# Shaping a nanobody against an OmpR family regulator

The target is a DNA-binding response regulator of the OmpR family from Alphaproteobacteria.

Target sequence: MASNQRILLVEDDVLIGMMLADMFDALDLPEPAQATSNEEALALIAAEPLAGALVDINLGDEKGWPVADALAAKNIPFAFTSGGGDVIPPAHAHRKLITKPFRISDIEAALEEFGV

Starting nanobody, numbered sequentially rather than by an antibody scheme: AVQLQASGGGFVQPGGSLRLSCAASGFTFAYRNMGWFRQAPGKEREFVSAINSKDGSTYYADSVKGRFTISRDNSKNTVYLQMNSLRAEDTATYYCARKRGYTSTITPYADDYDVWGQGTQVTVSS

A model of the two together, with the target as the first chain:
């Protein structure tokens, strides 16, 4: 309970991931946990308490559904990020979707929804 | 439920000291800027102090500078107000509050705070 719970960013594009982390820094927020694949994200979800997540639907050739399923199972709030044109499974249809390109206001809105 | 629980008030002589505590629950405390306000009977709620969530930088109303110190302990989800050199005019109900939003900007305006504690009474009497 006393630890600073991080927000998990799951994004396979290194530049976009760096830009998201820079937005957290601009907001004076704790450094986010970052993953570039389903495998890395699942490991982080298992290893530490998370306050929320931003999950890219498209992680290279993969979809982020395994990450979304794991977050839902732990009741960790999250939003999807997307370049557009994605169909979200019914199990996650209620989740917030943030369309790229990102704005700082998108991060703030997501954190508010997460109850952070 | 999002809650702030203020405590530590009491009766004290002029020149004395008190330490107020405000325990937070229901949100990620380490992400949020926090403040203290006070309200004397018949007066509007007035800004006392605020503290930034990331770097711990602080802001104080002119009337309390040099006498009061705000601090936070993220491991306990608690913000504190150490009040020294207390004066009769410090008599008030003290409220802790959570600042709206996630900017680092410290603001003295009550309307910029979205969650409020129930308050704790501080009475400074000669």
């Amino acid at each position: 309970m006393a630890s600073n719970q991080r927000i998990l960013l799951v994004e396979d594009d290194v530049l976009i991931g760096m830009m998201l982390a820079d937005m957290f820094d601009a907001l004076d927020l704790p450094e986010p946990a970052q993953a570039t694949s389903n495998e890395e994200a699942l490991a982080l979800i298992a290893a530490e308490p998370l306050a929320g997540a931003l999950v890219d639907i498209n992680l290279g050739d993969e979809k982020g559904w395994p990450v979304a399923d794991a977050l839902a199972a732990k009741n960790i709030p999250f939003a999807f990020t997307s370049g557009g044109g994605d169909v979200i499974p019914p199990a996650h249809a209620h989740r917030k979707l943030i369309t790229k390109p990102f704005r700082i206001s998108d991060i703030e809105a997501a954190l508010e929804e997460f109850g952070v | 439920a999002v809650q702030l629980q203020a405590s530590g008030g009491g009766f004290v002589q002029p020149g004395g000291s008190l330490r107020l505590s405000c325990a937070a629950s229901g949100f990620t405390f380490a992400y949020r800027n926090m403040g203290w306000f006070r309200q004397a009977p018949g007066k509007e709620r007035e800004f006392v102090s605020a503290i930034n969530s990331k770097d711990g930088s602080t802001y104080y109303a002119d009337s309390v500078k040099g006498r009061f110190t705000i601090s936070r302990d993220n491991s306990k989800n608690t913000v504190y107000l150490q009040m020294n050199s207390l004066r009769a005019e410090d008599t008030a109900t003290y409220y802790c509050a959570r600042k709206r939003g996630y900017t680092s900007t410290i603001t003295p305006y009550a309307d910029d705070y979205d969650v409020w504690g129930q308050g704790t009474q501080v009475t400074v009497s000669s």

The structures and binding effects described here may be plausible, but all are computed rather than measured.

## CDR3 and CDR1 around the target's C-terminus

What happens when the binder takes Tyr102Phe and Pro108Val? In CDR3, Tyr102 rests against target Leu29, Leu111, Glu112 and Val116 and hydrogen-bonds to the backbone of the last three, while Pro108 makes no lasting contact.

The pair is predicted to be tolerated, with binding about unchanged, and the starting design remains the current lead. Phe102 keeps target Leu29, Leu111 and Val116 but loses Glu112 and the hydrogen bonds, and Val108 stays unengaged. The ring seems to matter more than its hydroxyl.

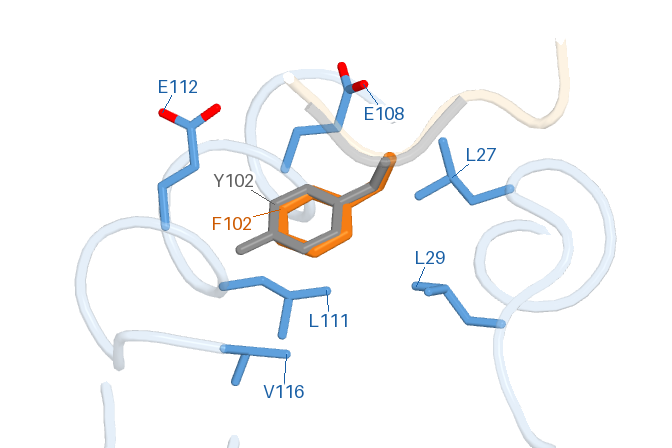
Tyr102Phe near target Leu29, Leu111, Glu112 and Val116, with the old side chain gray, the new one orange and target residues blue. These views use one predicted model apiece and draw its polar contacts as dashes; some don't hold up in repeat predictions, and the text doesn't count them.

How do Thr28Tyr and Arg32Val fare in CDR1? Thr28 touches target Val116, and Arg32 hydrogen-bonds to that residue's backbone.

Predicted binding is weaker, and the binder cannot be placed reliably. Valine's side chain cannot supply the hydrogen bond and tyrosine may be too bulky, so either mutation could be responsible.

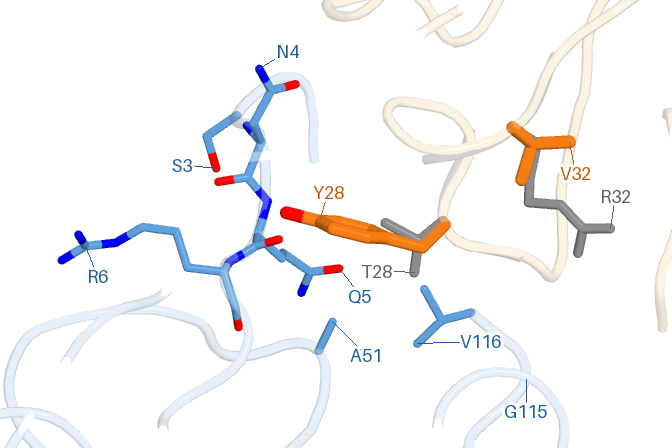
Thr28Tyr and Arg32Val, superimposed on the earlier pose, near target Gln5, Gly115 and Val116.

What about Tyr102Ile with Ser104Val? Tyr102 lies against the target's Leu29, Leu111 and Val116, while Ser104 touches and hydrogen-bonds to target Asp28.

This design is predicted to bind worse, and its contacts are uncertain. It gives up both an aromatic ring and serine's hydrogen bond, and either loss might explain the result.

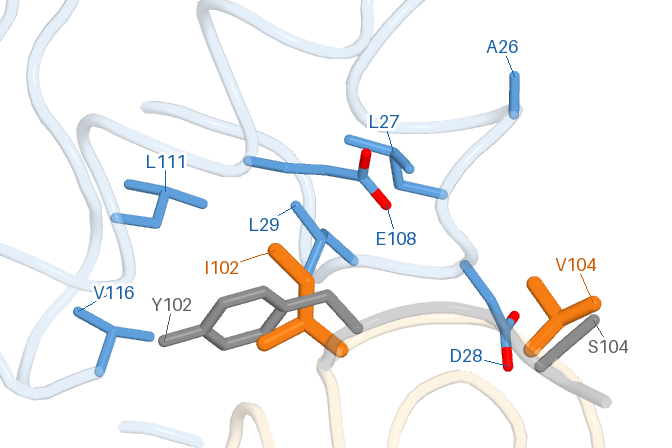
Tyr102Ile and Ser104Val near target Asp28, Leu29, Leu111 and Val116.

Suppose Thr28Ile, beside target Val116, is paired with Ser104Tyr, at the hydrogen bond to target Asp28. What follows?

The combination is predicted to be damaging, and no dependable pose emerges. Tyrosine may be too long to replace serine, though this design cannot separate the two mutations.

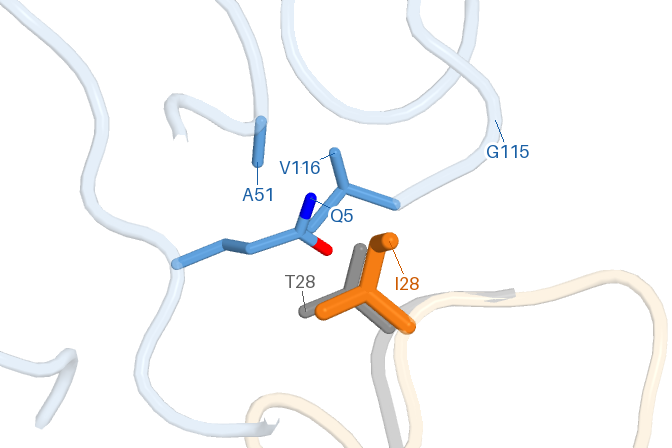
Thr28Ile near target Gln5, Ala51 and Val116.

## CDR2 and its neighboring loops

Where do Ser53Pro and Tyr102Arg take the design? Ser53 has no stable partner on the target, whereas Tyr102 meets its hydrophobic patch and Glu112.

The design is predicted to bind more weakly, with no clear binding mode. Arginine probably suits the nonpolar patch poorly despite the nearby glutamate, and proline might also distort CDR2.

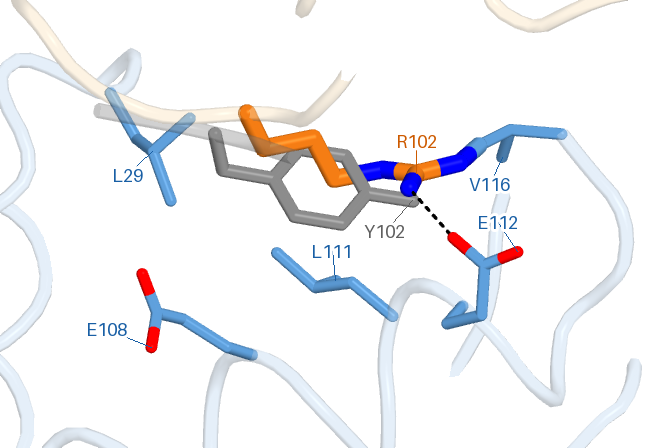
Tyr102Arg near target Leu29, Glu108, Leu111 and Glu112.

What if Ser53His, at that same unengaged position, comes with Tyr31Trp? Tyr31 lies against target Ile7, Leu29, Pro30 and Val116 and hydrogen-bonds to the target backbone at Gln5 and Ile7.

Predicted binding is stronger, and this becomes the current lead. Trp31 keeps the nonpolar contacts without the hydrogen bonds, and His53 reaches target Asp28. Elsewhere in the binder, Arg32 gains a salt bridge to target Glu112, Tyr102 meets target Leu27, and Lys54 loses its salt bridge to target Asp25. The broader ring may cover the patch better, but neither mutation can take sole credit.

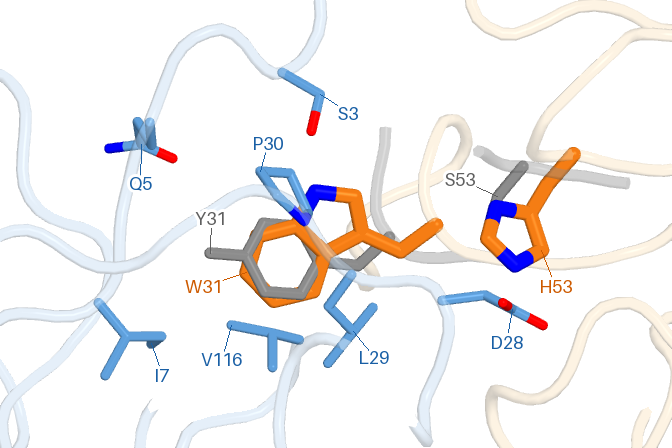
Tyr31Trp and Ser53His near target Ile7, Asp28, Leu29, Pro30 and Val116.

## The hydrophobic patch and its rim

What does Trp31Gly do, where tryptophan covers target Ile7, Leu29, Pro30 and Val116?

It is predicted to be severely damaging, leaving the binder without a convincing pose. Glycine has no side chain, so the patch presumably goes uncovered.

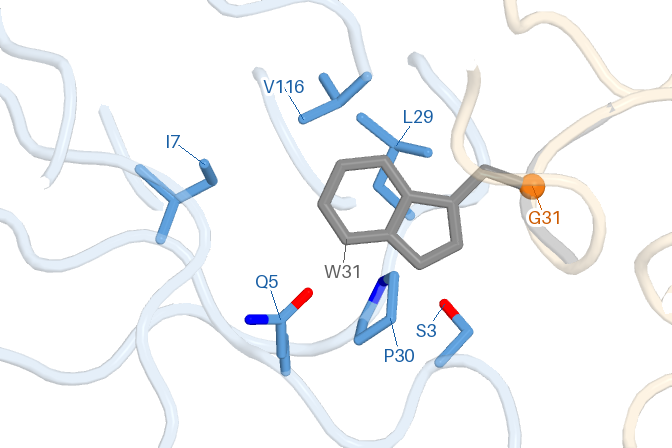
Trp31Gly, superimposed on the earlier pose, near target Ile7, Leu29, Pro30 and Val116.

How does Thr28Ile behave alone, replacing the threonine that touches target Val116?

The design is predicted to bind more tightly and becomes the current lead. Ile28 contacts target Gln5 as well as Val116, although binder Arg32 loses its salt bridge. Extra nonpolar surface probably helps, which casts suspicion on Ser104Tyr in the earlier pairing.

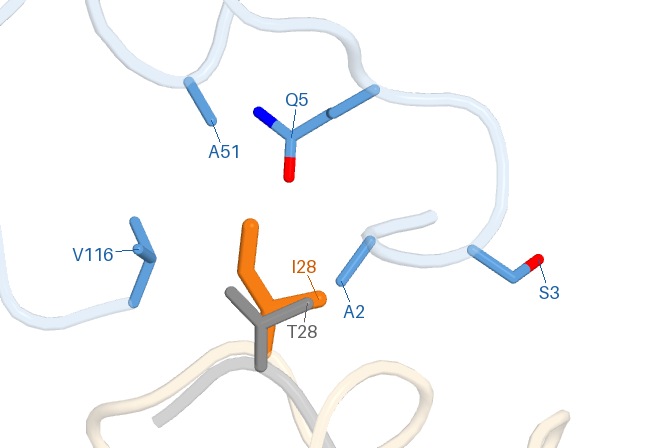
Thr28Ile near target Ser3, Gln5 and Val116.

What comes of Tyr102Gln, at the ring lying against target Leu29, Leu111 and Val116?

Predicted binding is far weaker, and the new contacts cannot be assigned with confidence. A flexible, polar amide is likely a poor substitute for an aromatic face among these side chains.

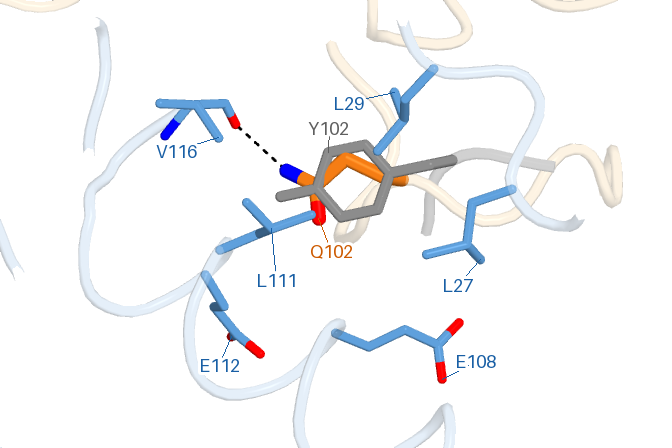
Tyr102Gln near target Leu29, Leu111 and Val116.

Next door, binder Thr103 leans on target Leu27. What is the effect of Thr103Ile?

The mutation is predicted to be advantageous and joins the current lead. Ile103 touches the same leucine, so no new partner explains the gain. A fully nonpolar side chain may simply match it better.

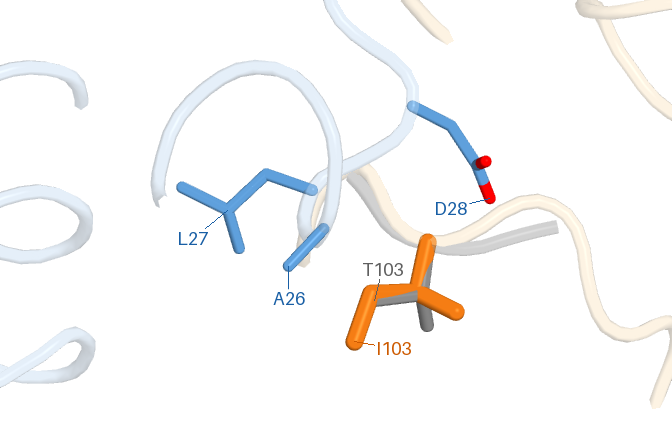
Thr103Ile near target Ala26, Leu27 and Asp28.

How does the design respond to Trp31Ser, at the contact with target Ile7, Leu29, Pro30 and Val116?

It is predicted to bind much worse, and its placement is unresolved. As with glycine, the likely cause is the loss of a large nonpolar surface.

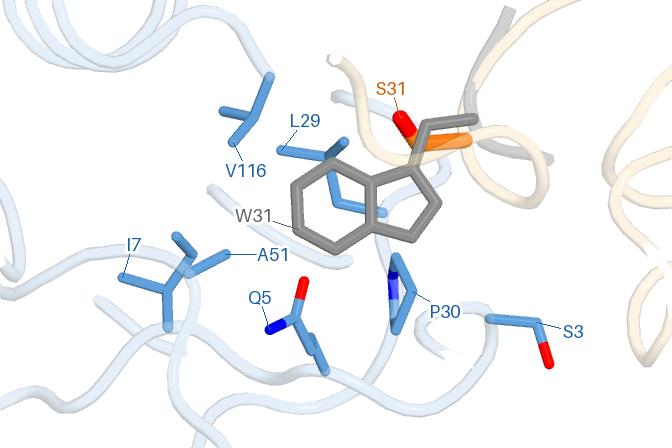
Trp31Ser near target Ile7, Leu29, Pro30 and Val116.

## The target's termini and Asp28 loop

Binder Ala30 sits against target Ser3. What does Ala30Tyr bring?

Predicted binding is weaker. Tyr30 keeps that contact and adds hydrogen bonds to the target backbone at Ser3 and Gln5, so the contacts do not explain the decline.

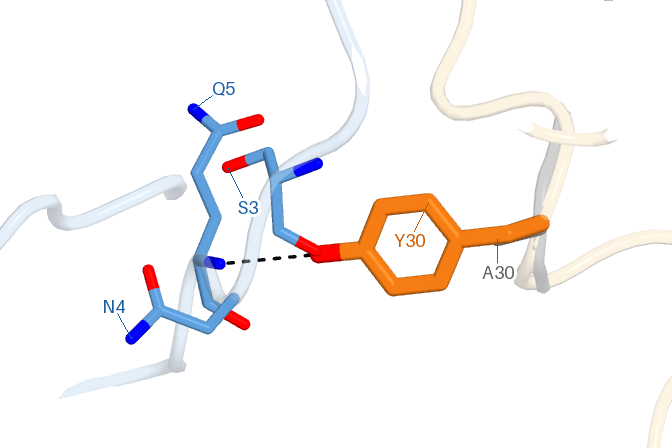
Ala30Tyr near target Ser3, Asn4 and Gln5.

What does Ser104Tyr do alone? Ser104 touches target Asp28, with both side-chain and backbone hydrogen bonds between them.

The design is predicted to bind far more weakly. Tyr104 still touches the aspartate, but the hydrogen bonds vanish, and new interactions of binder Tyr102 with target Glu108 and Leu111 do not compensate. Serine's short reach probably sets a geometry that tyrosine cannot reproduce.

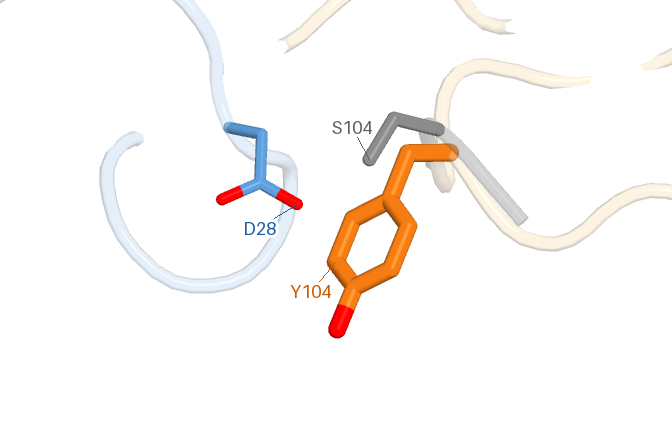
Ser104Tyr beside target Asp28.

Binder Phe27 grazes target Met1, Gly115 and Val116. How does Phe27Leu turn out?

It is predicted to be strongly damaging. Leu27 brushes only target Gly115, while binder Ile28 gains a backbone hydrogen bond to that glycine, Trp31 reaches target Arg6, and Arg98 forms a salt bridge with target Glu112. These contacts do not account for so large a loss; perhaps phenylalanine supports the shape of CDR1.

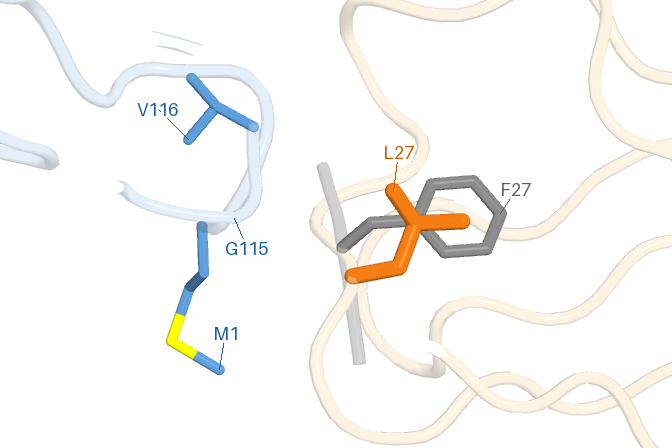
Phe27Leu near target Met1, Gly115 and Val116.

What do Tyr102Phe and Pro108Val do in the current lead? Here Tyr102 contacts target Leu29, Leu111 and Val116 and hydrogen-bonds to the Val116 backbone, while Pro108 has no regular partner.

This time the design is predicted to bind better, and both mutations are kept. Phe102 loses the hydrogen bond but retains the packing and extends it to target Glu108 and Glu112. Val108 remains unengaged, though an indirect contribution is possible. The intervening mutations may have changed how the ring can settle.

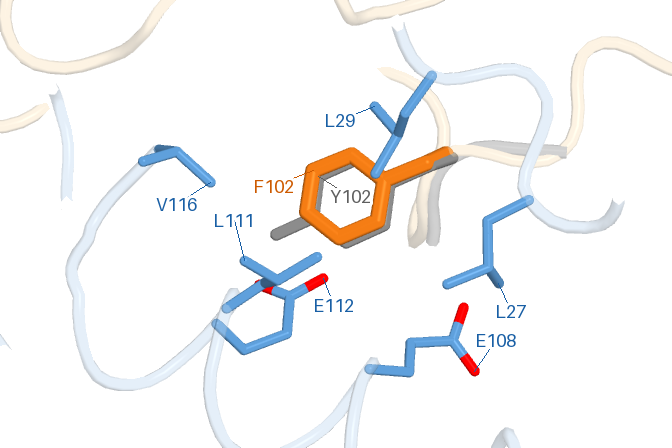
Tyr102Phe near target Leu29, Glu108, Leu111, Glu112 and Val116.

## The whole interface

The best design carries Thr28Ile, Tyr31Trp, Ser53His, Tyr102Phe, Thr103Ile and Pro108Val. It is predicted to bind far better than the start, with a confidently modelled interface.

Final sequence: AVQLQASGGGFVQPGGSLRLSCAASGFIFAWRNMGWFRQAPGKEREFVSAINHKDGSTYYADSVKGRFTISRDNSKNTVYLQMNSLRAEDTATYYCARKRGFISTITVYADDYDVWGQGTQVTVSS

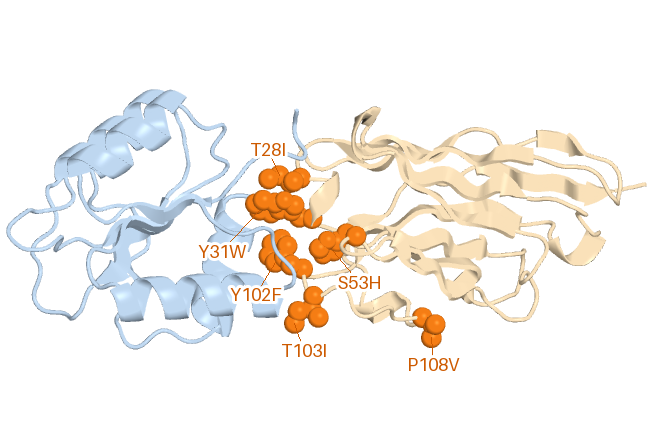
The final complex, with the target pale blue, the binder pale orange and side chains that differ from the start as orange spheres.

The predictions favor aromatic anchors at binder positions 31 and 102: tryptophan over target Ile7, Leu29, Pro30 and Val116, and phenylalanine against target Leu29, Leu111 and Val116. Around them, they favor isoleucine at 28 and 103, serine at 104 to hydrogen-bond with target Asp28, and the original Phe27 and Ala30. In the final model, binder His53 and Lys54 also meet target Asp28, and binder Arg32 again pairs with target Glu112, though none of these is tested alone.

The predictions disfavor tiny side chains at 31, loss of the ring at 27 or 102, and bulky tyrosine at 30 or 104, even where such a change adds contacts.